Client: What surface does my binder cover on its target, a heme NO binding protein from Alcanivoracaceae?

The target sequence is: MHGVILSHLKQWVGERFGAETWDLLLTRAGLEGRLYAPIKLYPDEDLDALVKTASDMTGLSSDEILVDFGAWVIPPLINMYRAIIPSHWGTVDFLLNVEDHIHEKVVKMKNPDARPPKVRVAEIEDDLLQLDYTSHRNMCALAIGCAQGVAGYYGDRLDVEEQRTLPSGSQRVILRVQRGVGQAAAGAA

The starting minibinder, 67 residues long, is: GLEDFMQKQAKKSPQAGLALFFIYLDFMFNDEMTSDDEFEEMKEILEENGLSTKELEKLWKKLEAEQ

Consultant: It covers a largely helical, hydrophobic surface with polar edges. The binder's second helix lies against target residues including V4, I5, L77, Y81, F94 and H101. Its first helix meets the target's M80, Y81 and I84, while its third and fourth reach I39 and K105. Every structure here, and every gain, loss or tie, is computed rather than measured.

Client: What happens with A10I+D37L, in the binder's first and third helices?

Consultant: That variant is predicted to bind far worse. Originally, binder A10 rests on target I84 and binder D37 has no lasting partner. The variant cannot be placed reliably on the target, so neither replacement can be singled out.

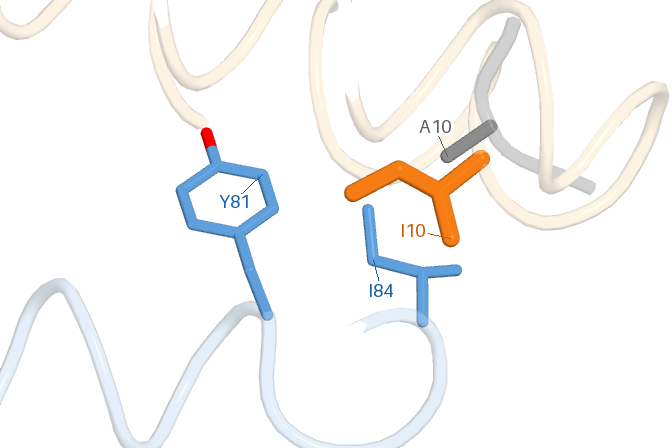
Binder replacement A10I, with the old side chain in gray, the new one in orange, and target Y81 and I84 in blue. In every panel, a dashed line is a polar contact in that particular model; the text counts only contacts that most of the models share.

Client: And F22L, in the second helix?

Consultant: It comes out behind in the prediction. The phenylalanine touches target W89, F94, V98 and H101, whereas leucine keeps only H101. The smaller side chain probably leaves this aromatic patch underfilled.

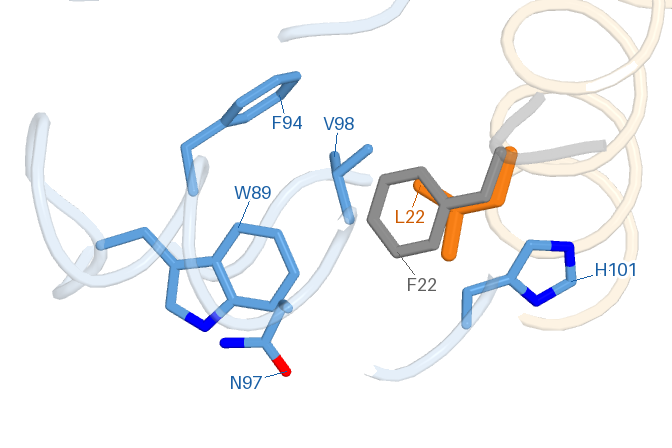
F22L beside target W89, F94, N97, V98 and H101.

Client: How about L18H+Y24N, on the same helix?

Consultant: The pair is expected to hurt badly. Binder L18 grazes target I84, I85, P86 and W89, and binder Y24 lies against target V4. No dependable arrangement emerges afterward. Putting polar groups against hydrophobic surfaces may be responsible, though the two effects cannot be separated.

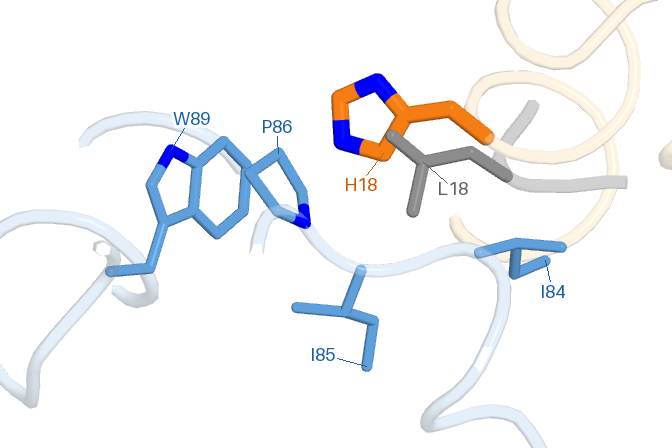
L18H near target I84, I85, P86 and W89.

Client: What does E3L do in the first helix?

Consultant: Predicted binding stays about the same. Glutamate touches target M80; leucine adds L77 and Y81, and its backbone hydrogen-bonds to Y81. Meanwhile, binder F29 loses target I74. The starting design remains the incumbent.

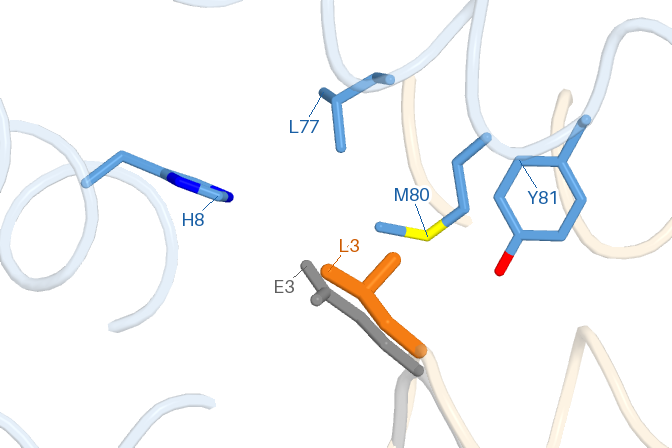
E3L with target H8, L77, M80 and Y81.

Client: What about reversing a charge in the third helix with E41K?

Consultant: The prediction is essentially a tie, so the incumbent stays. Lysine keeps glutamate's contact with target K105 and adds M109. Since either charge is tolerated beside K105, electrostatic attraction seems to matter little at this position.

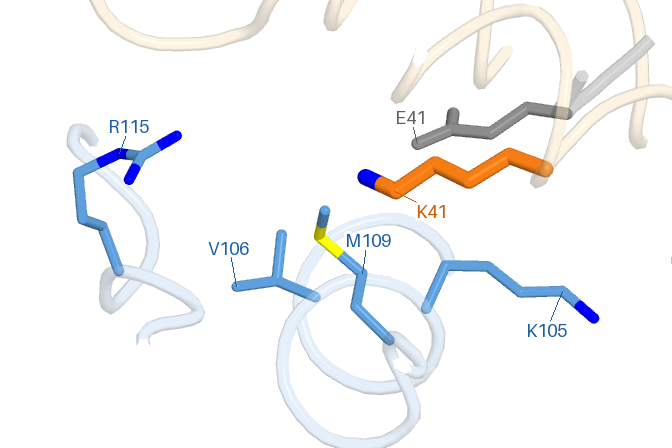
E41K near target K105, V106, M109 and R115.

Client: And F21Y, in the second helix?

Consultant: It falls far behind in the prediction. Binder F21 nestles among target L77, I78, Y81 and F94, but with tyrosine the binder has no convincing placement. The added hydroxyl probably crowds this hydrophobic pocket or is buried without a hydrogen-bond partner.

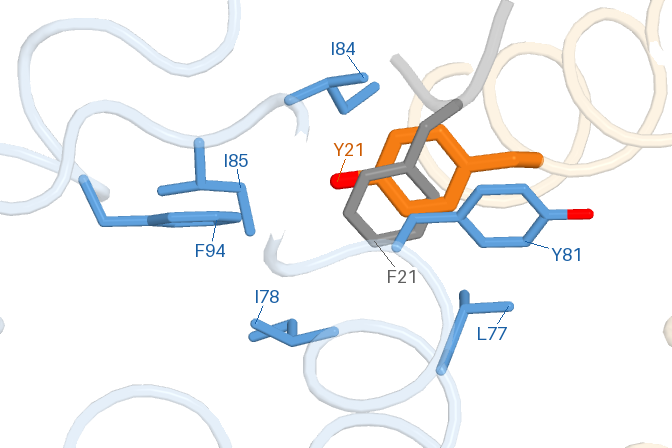
F21Y among target L77, I78, Y81, I84, I85 and F94.

Client: How does M28F+E41I fare, spanning the second and third helices?

Consultant: It is predicted to bind better and becomes the incumbent. Binder F28 keeps methionine's contacts with target V4, I5, H8 and L77 and also reaches V73. Binder I41 retains target K105 and adds M109. The ring may fill its hydrophobic recess more fully, but the credit belongs to the pair.

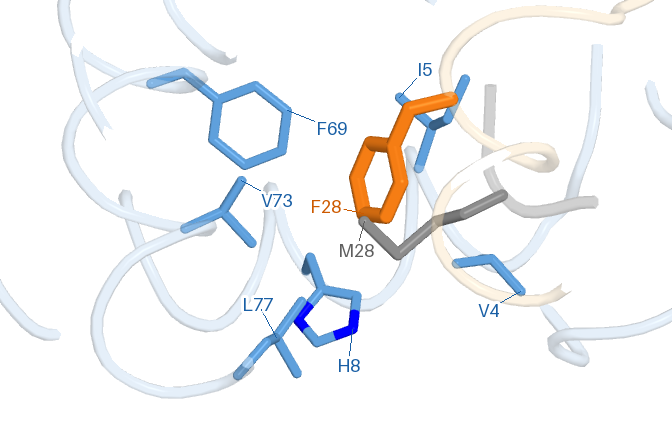
M28F among target V4, I5, H8, F69, V73 and L77.

Client: What does E3L do on this new background?

Consultant: Here it comes out ahead in the prediction and is kept. In the incumbent, binder E3 hydrogen-bonds to target H8. Leucine instead lies against target L77, M80 and Y81, with a backbone hydrogen bond to Y81. That nonpolar patch suits leucine, but the same contacts accompany the earlier tie, so the benefit apparently depends on the rest of the binder.

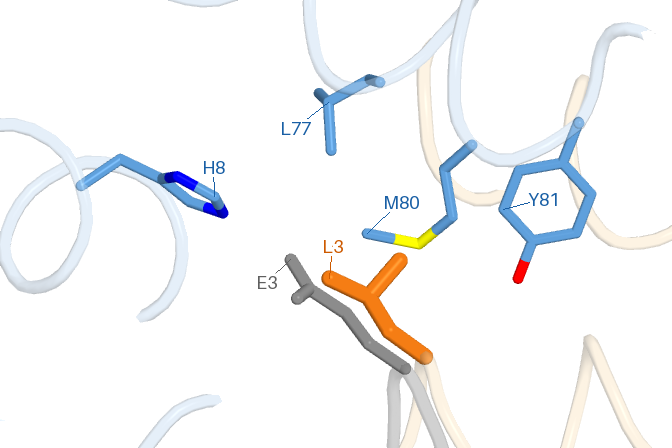
E3L beside target H8, L77, M80 and Y81.

Client: What about E38Y, in the third helix?

Consultant: This replacement is expected to help, and it joins the incumbent. Glutamate has no consistent partner, while tyrosine settles against target H2, plausibly because its ring offers the histidine a broad surface. Binder M33 also gains target M109.

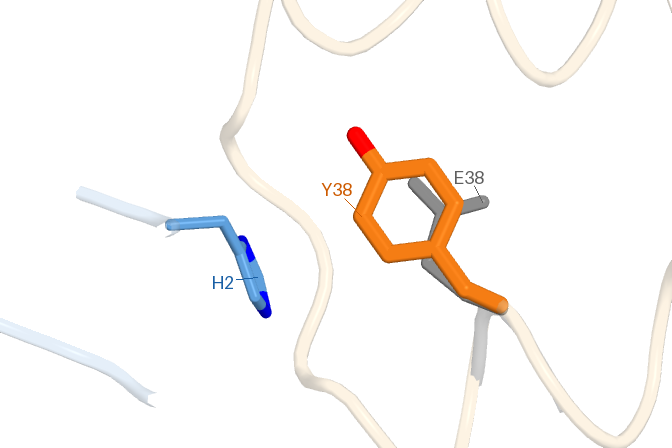
E38Y next to target H2.

Client: And F27Y, in the second helix?

Consultant: The variant is predicted to bind worse. Both rings touch target H2 and V4, so the local contacts don't explain it. Elsewhere, binder I23 loses target H101 and binder F28 loses target L77, suggesting that the helix shifts.

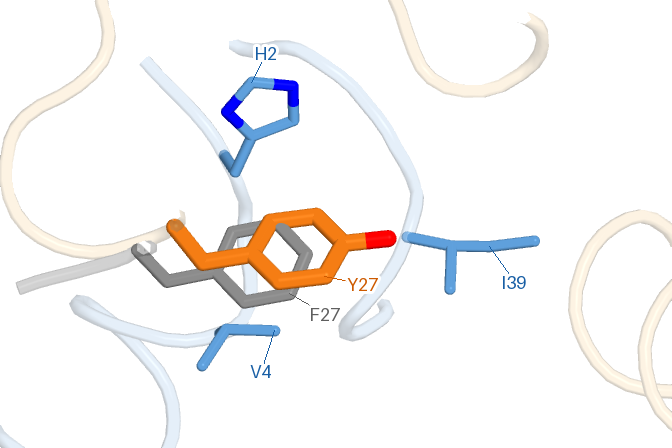
F27Y with target H2, V4 and I39.

Client: How does S35Y do, early in the third helix?

Consultant: It is expected to hurt a great deal. Serine hydrogen-bonds to target H2 through both side chain and backbone, and also to the backbone of target I39. Tyrosine trades those bonds for packing against target I39, K40 and L41. Bulk seems a poor substitute for that close polar fit.

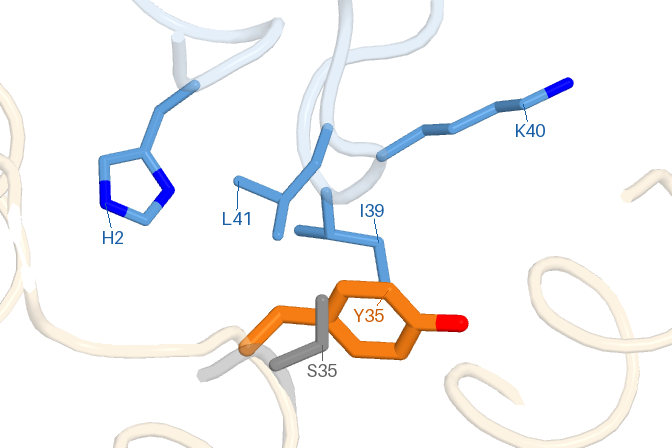
S35Y beside target H2, I39, K40 and L41.

Client: What of A10Q+F21Y, in the first two helices?

Consultant: Together they come out far behind in the prediction. Binder Q10 keeps target I84 and adds Y81, but binder Y21 loses target L77, I78 and F94, retaining only Y81. That agrees with the result for F21Y alone, while the glutamine's own effect remains unknown.

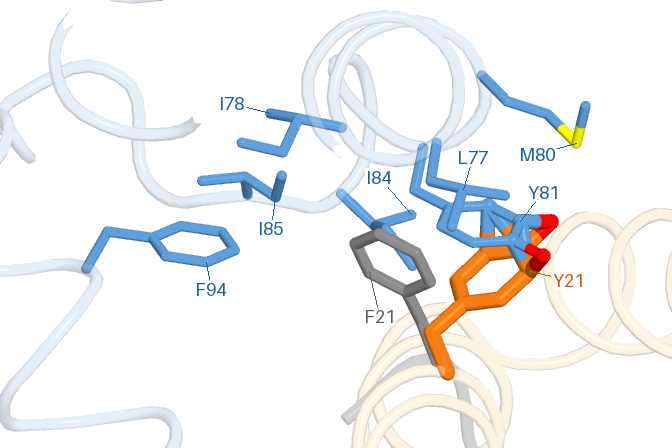
F21Y with target L77, I78, Y81, F94 and their neighbors.

Client: And Y38F, back in the third helix?

Consultant: It is predicted to bind much worse. Tyrosine rests on target H2, whereas phenylalanine holds no lasting contact. A ring alone therefore seems insufficient. The hydroxyl may help position it, although no specific hydrogen bond is evident.

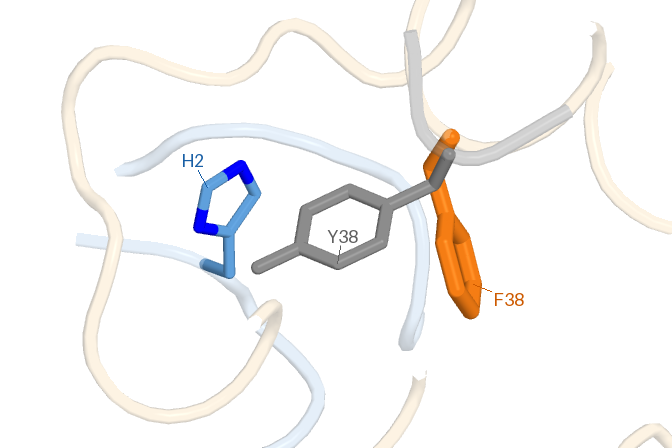
Y38F next to target H2.

Client: What does E64R do in the fourth helix?

Consultant: The prediction puts it behind the incumbent. The backbone of binder E64 hydrogen-bonds to target K40; arginine loses that bond and only brushes target I39. A positive charge near the lysine may push this end of the binder away.

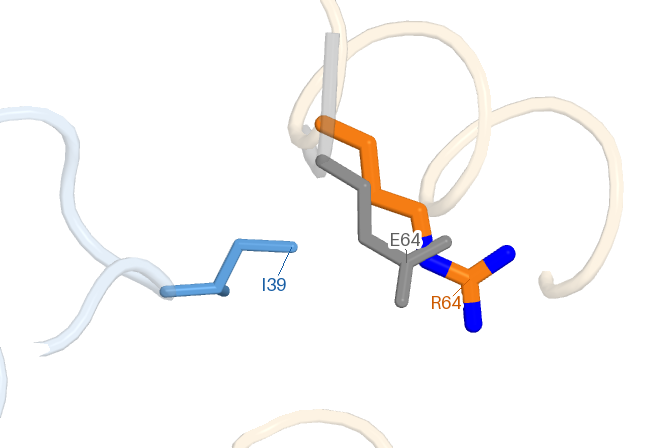
E64R near target I39.

Client: How about I23L+L25M, both in the second helix?

Consultant: The combination is expected to hurt. Binder I23 touches target H101 and K105, and leucine holds neither. At binder position 25, methionine exchanges target F94 for I74. Shape seems to matter even among hydrophobic side chains, though either replacement could be responsible.

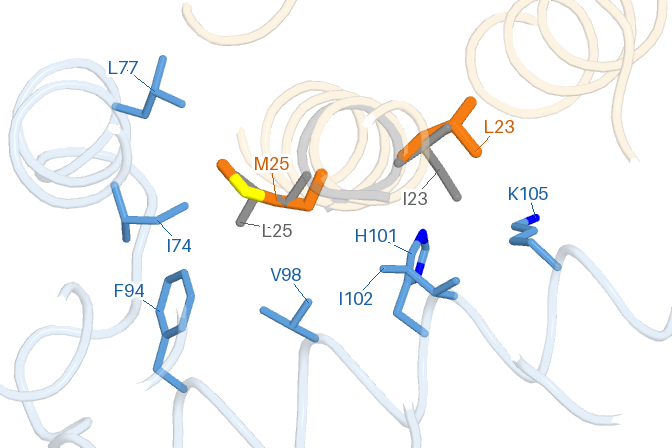
I23L+L25M with target I74, F94, H101, K105 and nearby residues.

Client: And G17R, earlier in that helix?

Consultant: That variant trails far behind in the prediction. Glycine only skims target I84. Arginine contacts target Y81 and I84, but binder A10 loses I84 and binder L3 loses its backbone bond to Y81. The long side chain probably displaces its neighbors.

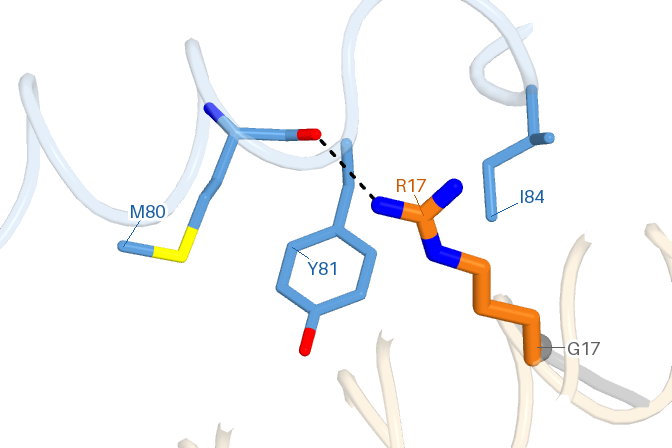
G17R beside target M80, Y81 and I84.

Client: What happens with D37E, in the third helix?

Consultant: It is predicted to bind far worse. Aspartate touches target M109 and hydrogen-bonds to N111. Glutamate, one carbon longer, gives up both for a salt bridge with target R115. The charge is unchanged, so reach appears to be what matters.

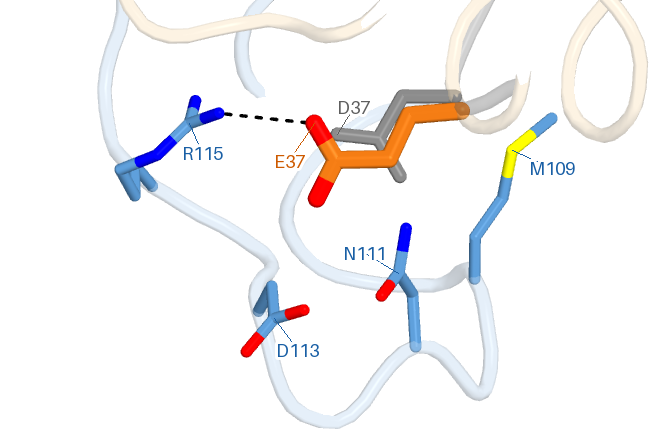
D37E among target M109, N111, D113 and R115.

Client: And F28I, in the second helix?

Consultant: It comes out behind in the prediction. Isoleucine keeps target V4, I5 and H8 but loses V73 and L77. The shorter, branched side chain apparently cannot span the recess as the ring does.

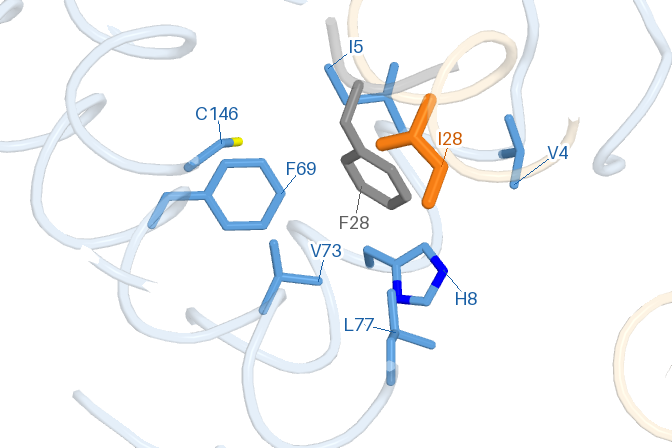
F28I with target V4, I5, H8, V73, L77 and surrounding residues.

Client: Which design is best overall?

Consultant: The incumbent, carrying E3L+M28F+E38Y+E41I. It is predicted to bind far better than the starting design, and its interface is modelled with confidence.

Its sequence is: GLLDFMQKQAKKSPQAGLALFFIYLDFFFNDEMTSDDYFEIMKEILEENGLSTKELEKLWKKLEAEQ

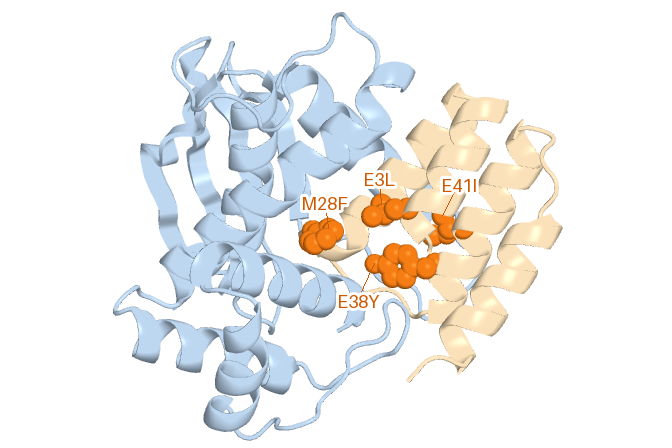
The whole final complex, with the target in pale blue, the binder in pale orange, and side chains that differ from the start as orange spheres.

Client: So what does this target want from a binder?

Consultant: The predictions favor a closely fitted hydrophobic second helix, with phenylalanines at binder position 21 against target L77, I78, Y81 and F94, at 22 against target W89, F94 and H101, and at 28 reaching from target V4 to V73. Alongside F28 and I41, they favor leucine at binder position 3, against target L77 and Y81.

At the edges, they favor precise polar side chains: binder S35 and Y38 at target H2, and the short D37 at target N111. Binder G17, E64 and the I23 and L25 pair are best retained, while position 41 tolerates either charge. The predictions argue against hydroxyls on binder rings 21 and 27, smaller side chains at 22 and 28, bulk at 17 and 35, a longer acid at 37, and removing the hydroxyl at 38.